Designing a minibinder against a glyoxalase family protein

The surface covered by this binder combined loops rich in proline, glycine and alanine with neighboring strands that offered leucine and valine side chains. It belonged to a glyoxalase/bleomycin resistance protein/dioxygenase from the Terrabacteria group, and the sequence used may be one domain of that protein. All structures and outcomes described here were computed, and none was confirmed by experiment.

Target sequence: MAEFTSYEPGTPSWVDVASSDLASSKAFYGALFGWEAQDLPDPAAGGYGFFLLRGKLVAGYGPTMAPGQPSAWATYIQVDDADKTAEAVRGAGGSVLAPPMDIPGDAGRMAVCTDREGAFFSVFQPNQHKGAQLANEPGAFCWNELDSRDLDAAKAFYPAVFGWTVEGGADGGWEYYEWKRGGTATIGGLMPMPPGAPAAVPPHWVTYFAVADTDAAIAQANGLGATTLAGPMDSPAGRFAVLAGPQGEVFAVIKL

Starting binder sequence: SEREEEMEEFVEAFEEVLDENPLTFEEFLEAFGEALEEFADFDFTPYEENVLFMLLVAKWAKRQ

Predicted starting complex, target first:
């Protein structure tokens, strides 16, 4: 399934990158994934824009909110009511970094949150913006994974907020769990922080983009100014690597 | 390692800022940018700045 016109509540439906250097980010992702960048014309959008693949929405971009704020990819989980979700986040022991707000252009309503471990994620109540139109294909996001240092805290938090369940365990040397919506729909991953990660790296969500050839994608990304943080590695789901973009923003690539 | 010690030093110094007064998230962002300037001699890479940011957001959130 590659083209989408809507998503179910509790599903990751959008990703965007906040960038300290939008021109650099547009050039990098344009070369790496073949994306076209289209700035939103409304000045109220504050420099936000869409990345397109074959004329369809795959991701967003916008400036960082403050000088010194690092560039980062954000995962947006679709919800029916951003205000109620923010309350549920607080009630489950998370935090709300940016309270629910309407997005210009009647795009929807969003909040920026953390789980109990401080891993940030966004929630999105759609209106005119329905989320990514392409997913699960080369050049689009295909997975969102929480790398956690306290799996019990994660397994308590996300079910309480989104009604997710968790399945999985150790398999072939990998301890890996899948988040499920409705008991059956796989919506993302959960794993312990990789043993090779520096001790300072805190729990965080990672966006995975599908690629046709992981090794080629790594070589191209590094030639464009990225840094390889982990891999390439073979996993049961495919060959993947974790990268930092030229502005330090973490993302992963995987051949499914 | 020396880099790990420098990151720990940054975090400890910033935790003193967090302990002085409650910050809004906007004030946190401003303070973080100022701390990067204060510790410019450590010459953190963009990725290292991202790691520090994520870590300190978590510590800020715990204090709320």

The binder was a helical chain of 64 residues, so any residue numbered 65 or above belongs to the target. From the binder's second helix, F25 rested on target L97, L29 on target M65, A66 and Q69, and L36 on target G68. Along the third helix, Y47 lay against target L229, A244 and V250, while V51, M54 and L55 covered the target stretch from A200 to H204, and W60 reached target L97. Each step edited the current lead, initially this starting design, and was compared with it.

Step 1 combined E48D and L55I, and predicted binding was essentially unchanged. Neither acid at position 48 had a steady contact with the target. I55 kept the leucine's contact with target P202 and added A200, while binder V51 lost its hold on A200, so coverage seemed merely to pass between neighbors. The edits were not kept.

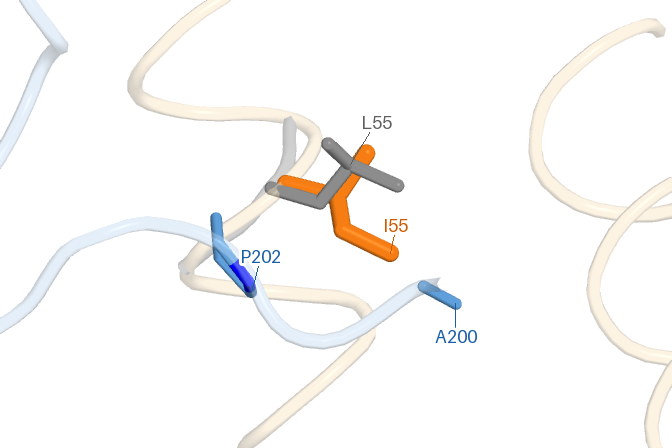
L55I beside target A200 and P202, with the old side chain in gray, the new one in orange and target residues in blue. These views use one predicted model apiece and draw its polar contacts as dashes; the text follows the consensus of the predictions, so the two can differ.

Step 2 made the edit V51M, which was computed to be unfavorable. Valine had fitted against target A200 and V201, whereas the methionine variant could not be placed with confidence. A longer, flexible side chain may have been hard to house where a compact one had served, but the uncertain structure left that a guess. Valine stayed.

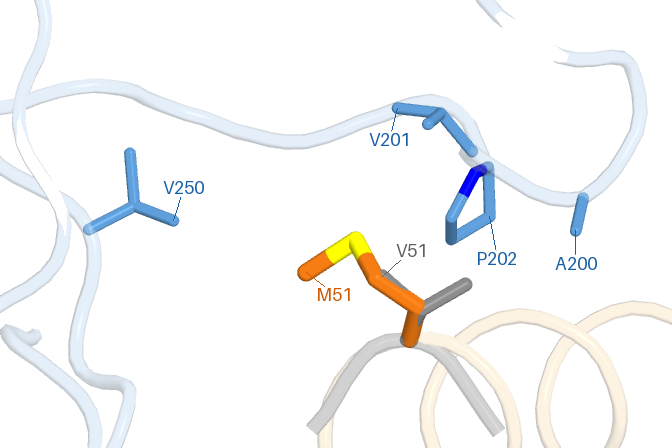
V51M with target A200, V201, P202 and V250.

Step 3 introduced E49K and gave a predicted gain. Both glutamate and lysine only grazed target P70, so the contacts did not explain the result. Reversing a charge on this very acidic binder might have eased repulsion within the helices or toward the target. The variant became the current lead.

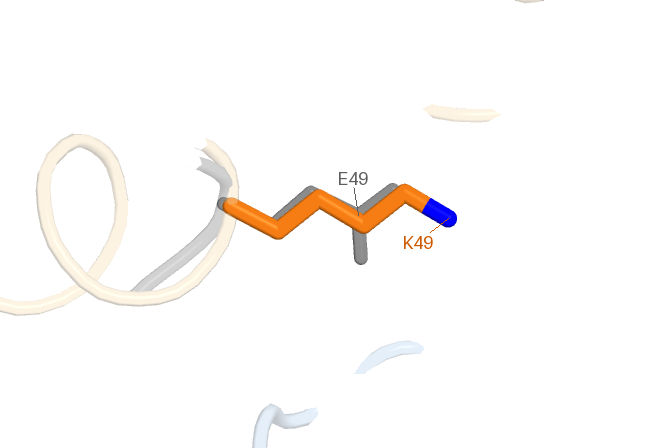
E49K, with no target residue near enough to be drawn.

In step 4, F25D made predicted binding much weaker. The phenylalanine ring of the current lead had spanned target M65 and L97, but aspartate made only glancing contact with L97. A short, charged side chain probably covered these two hydrophobic residues poorly and was costly to strip of water. The edit was discarded.

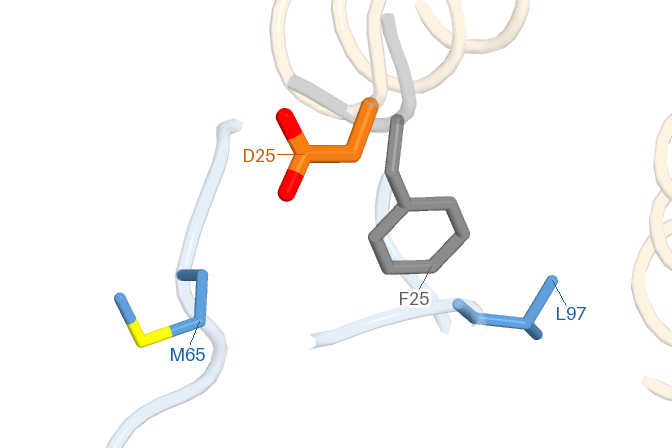
F25D with target M65 and L97.

Step 5 paired M7N with A58L, and predicted affinity was lower. Position 7, in the first helix, had no steady target contact with either residue. A58 had just brushed target E117 and G118; leucine pressed against E117, and binder F25 lost target M65. A bulky hydrophobic group may have been a poor neighbor for this charged loop, although M7N could also have disturbed the binder's fold. Neither edit was carried forward.

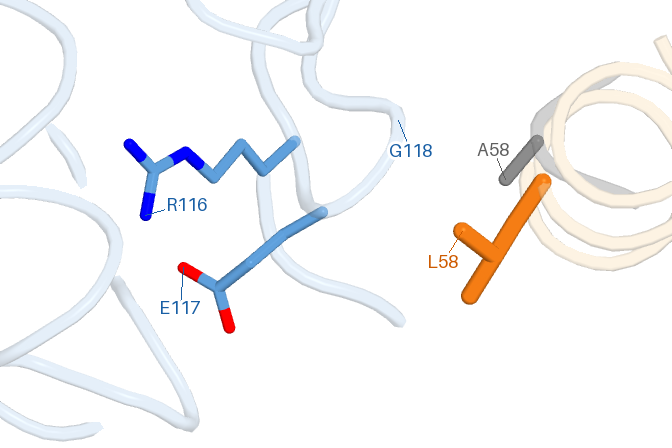
A58L with target R116, E117 and G118.

Step 6 tried F32Y, which was predicted to be damaging. Phenylalanine had sat lightly by target G68 and P70, and tyrosine leaned on G68. At the same time, binder F25 and L29 both lost target M65, and L29 lost Q69 as well. The added hydroxyl may have nudged the second helix out of its seat on the loop. The current lead kept F32.

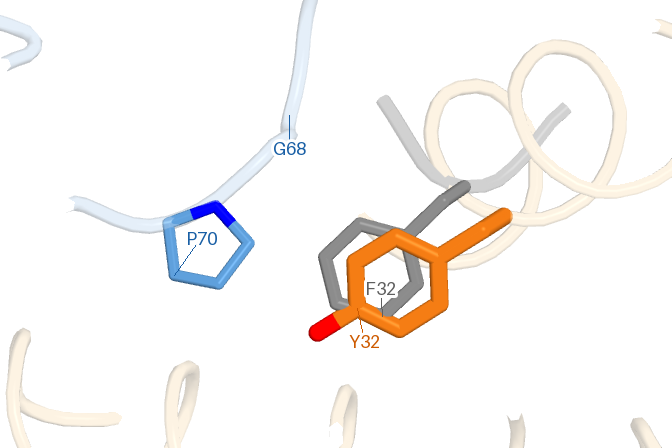
F32Y with target G68 and P70.

Step 7 was A58D, and it was computed to be favorable. Where alanine had hardly reached the target, aspartate settled against target G118 and formed a hydrogen bond to its backbone, although binder F25 lost target M65. A short polar side chain can engage the exposed backbone of a glycine, which may have contributed here. This variant, carrying E49K and A58D, became the current lead.

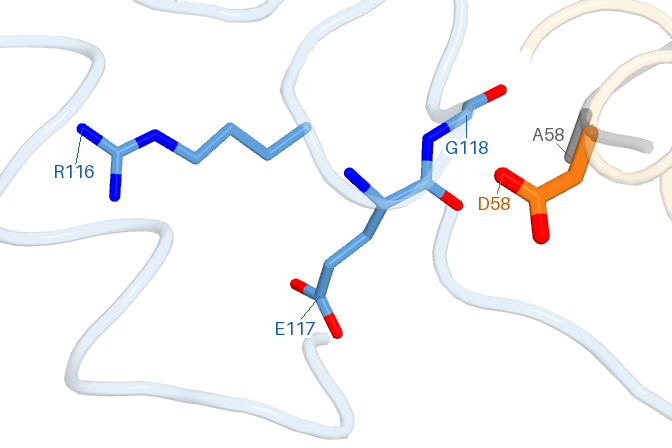
A58D with target R116, E117 and G118.

Step 8 brought together L29A and W60Y, for a large predicted gain. Alanine retained the leucine's contacts with target M65 and Q69 and gave up A66, while tyrosine lay on target L97 as tryptophan had. Elsewhere, binder F25 regained target M65, binder F32 settled onto target P70, and binder N50 traded target P70 for G248. Binder L36 and F53 let go of target G68 and F120, respectively.

Two smaller side chains had thus rearranged the wider interface, perhaps by letting the helices sit more comfortably on the target. Since the edits came together, neither could be credited alone. Both joined the current lead.

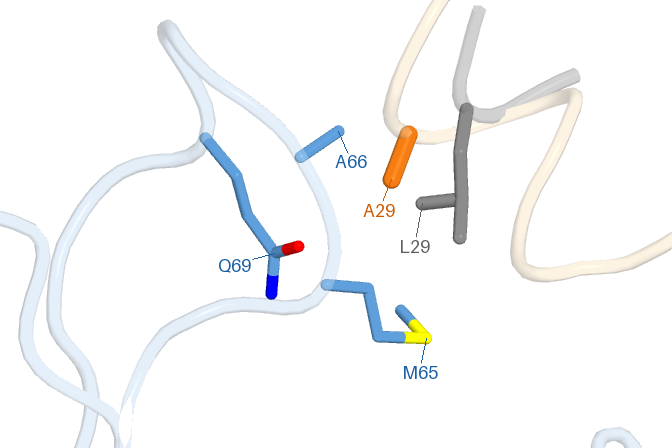
L29A with target M65, A66 and Q69.

Step 9 combined F25N and E26A, and predicted binding was weaker. Asparagine still touched target M65 but replaced the ring's packing on target L97 with a hydrogen bond to the L97 backbone. Position 26 only skimmed M65 before and after. Binder A61 gained contact with L97, yet the hydrogen bonds from binder D58 to target G118 and from A61 to target S95 disappeared. As with aspartate, lost hydrophobic cover at position 25 was a plausible cause, though E26A was not tested separately. The pair was dropped.

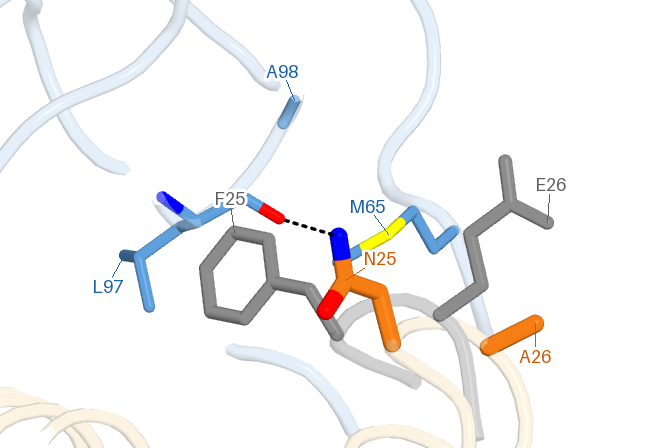
F25N and E26A with target M65, L97 and A98.

In step 10, F25W and Y60L were predicted to be tolerated, with no clear change. Tryptophan kept target M65 and L97 and extended to A98 and V112, while leucine took over the tyrosine's contact with L97. Binder L36, V57 and A61 also picked up target G68, F120 and T114, respectively. This patch apparently accepted other hydrophobic side chains, but broader contact brought no net benefit, and one edit might have offset the other. The current lead stood.

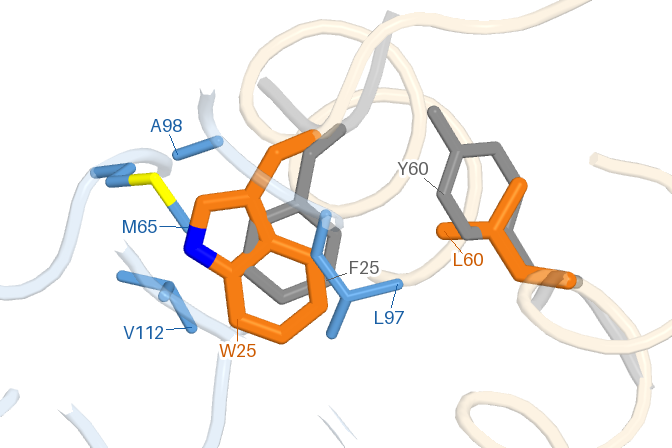
F25W and Y60L with target M65, L97, A98 and V112.

Step 11 made the edit A29Q, and predicted affinity was much lower. Alanine's packing on target M65 and Q69 gave way to a hydrogen bond with Q69. Binder F25 lost target M65 and binder N50 lost target G248, two contacts that had appeared in step 8. The longer side chain probably held the helix away from the loop, at a cost that the hydrogen bond could not repay. Alanine was retained.

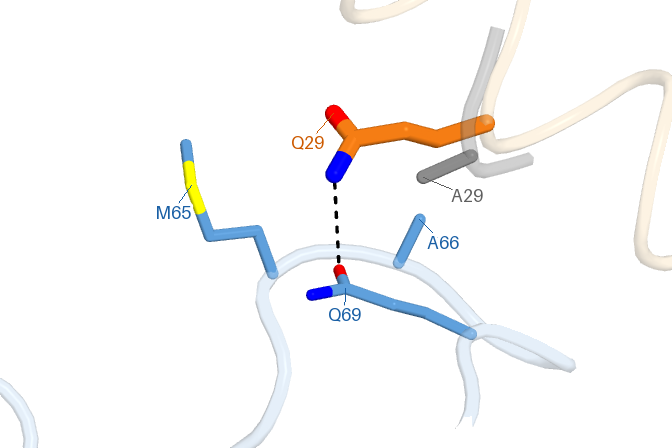
A29Q with target M65, A66 and Q69.

Step 12 tested D58S, which left predicted affinity about level. Serine still lay against target G118, but its hydrogen bond went to the backbone of target E117 instead. Binder A61 gained target T114, and binder K62 lost its hydrogen bond to the backbone of target R116. The loop seemed to accept more than one arrangement of small polar groups. Aspartate remained in the current lead.

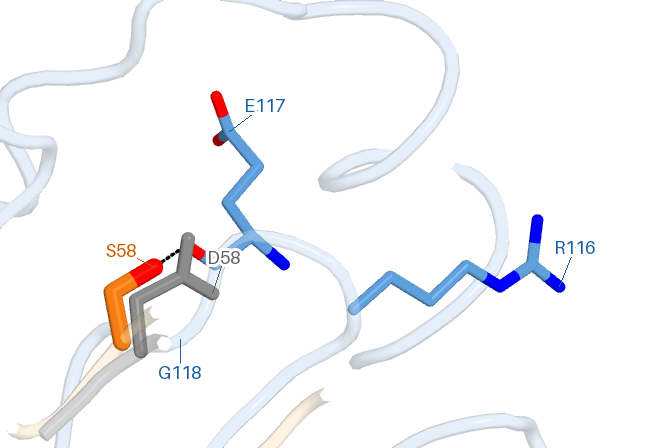
D58S with target R116, E117 and G118.

Step 13 restored the original residue with D58A, and this was computed to be neutral. Alanine rested on target G118 without a hydrogen bond, and again binder A61 gained target T114 while binder K62 lost its bond to target R116. The aspartate's hydrogen bond was therefore dispensable in this background, despite the predicted gain in step 7. The intervening edits may have seated the helix so that alanine could reach G118 unaided. The reversion was not adopted.

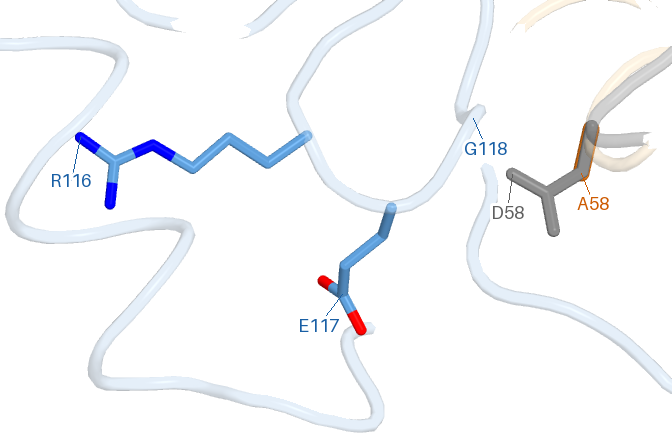
D58A with target R116, E117 and G118.

Step 14 tried A29F, and the result was a large predicted loss. Phenylalanine contacted target A66 and Q69, whereas alanine had contacted M65 and Q69. Just as with glutamine, binder F25 lost target M65 and binder N50 lost target G248. When a polar and an aromatic replacement cause the same disruption, their greater size is the likeliest explanation. The current lead kept A29.

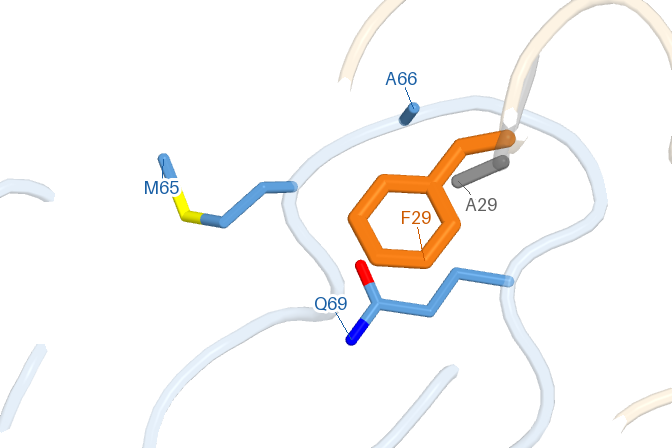
A29F with target M65, A66 and Q69.

Step 15 introduced F32W, which was computed to be strongly unfavorable. Tryptophan kept the phenylalanine's contact with target P70, spread onto target G68 and formed a hydrogen bond to the G68 backbone. Binder N50 gained target P70 and exchanged its packing on G248 for a hydrogen bond to that residue's backbone, and binder V57 gained target F120. However, binder A29 lost target M65, and binder A61 lost its bond to target S95. Like tyrosine, the larger ring seemed to reach G68 at the expense of the helix's fit against M65. The edit was set aside.

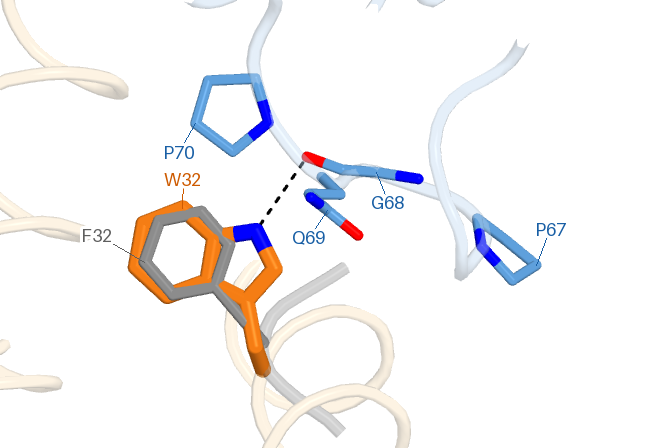
F32W with target P67, G68, Q69 and P70.

Step 16 paired F25E with E30R, and predicted binding was weaker. Glutamate at position 25 reached target M65, L97 and A98 and formed a hydrogen bond to the A98 backbone. E30 had rested on target A66, whereas arginine only brushed A66 and P67. Placing a charge on the hydrophobic patch may have been costly even with the contacts preserved, but the loosening at position 30 could have contributed too. Neither edit was kept.

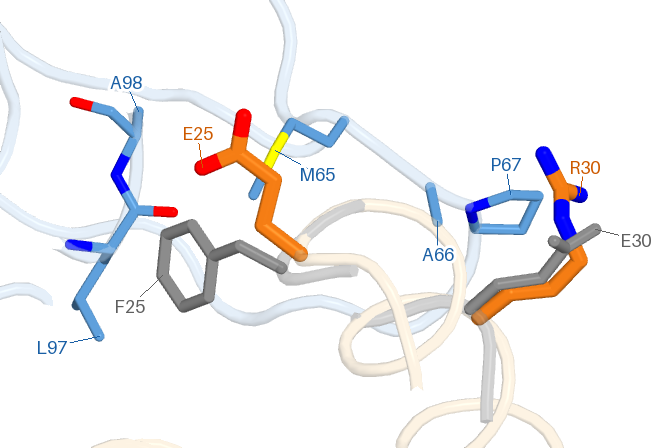
F25E and E30R with target M65, A66, P67, L97 and A98.

The best design overall was the one from step 8, carrying L29A, E49K, A58D and W60Y. Its predicted binding was much stronger than that of the starting design, and its interface was modelled with confidence.

Final binder sequence: SEREEEMEEFVEAFEEVLDENPLTFEEFAEAFGEALEEFADFDFTPYEKNVLFMLLVDKYAKRQ

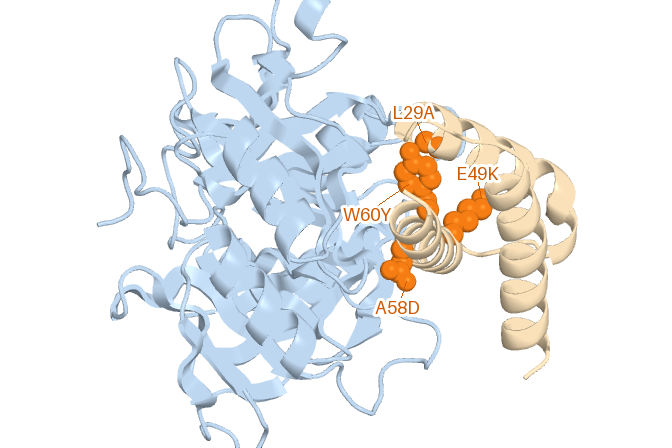
The whole final complex, with the target in pale blue, the binder in pale orange and the side chains that differ from the start as orange spheres.

Against this target, the predictions favored a large hydrophobic ring at binder position 25 over target M65 and L97, a small alanine at 29 against target M65 and Q69, and phenylalanine rather than a larger ring at 32 on target P70. They also favored compact valine at 51 on target A200 and V201, and lysine over glutamate at 49, for reasons the contacts did not reveal. Position 58 accepted aspartate, serine or alanine beside target G118. Every residue tried at 60 was hydrophobic or aromatic and met target L97, with tyrosine present in the best design.

The rest of the third helix supplied much of the modelled interface. Binder P46 lay on target Q247, Y47 on target L229, A244 and V250, F53 on target Q69 and P70, and M54 and L55 on target P202, while N50, A61 and K62 formed hydrogen bonds to the target backbone. Of these only L55 was edited, so their needs remained largely untested. The predictions argued against polar or charged residues at 25, extra bulk at 29 and 32, methionine at 51 and possibly leucine at 58. Above all, they favored a close fit of the second helix against the target loop from M65 to P70 over additional contacts or hydrogen bonds that disturbed it.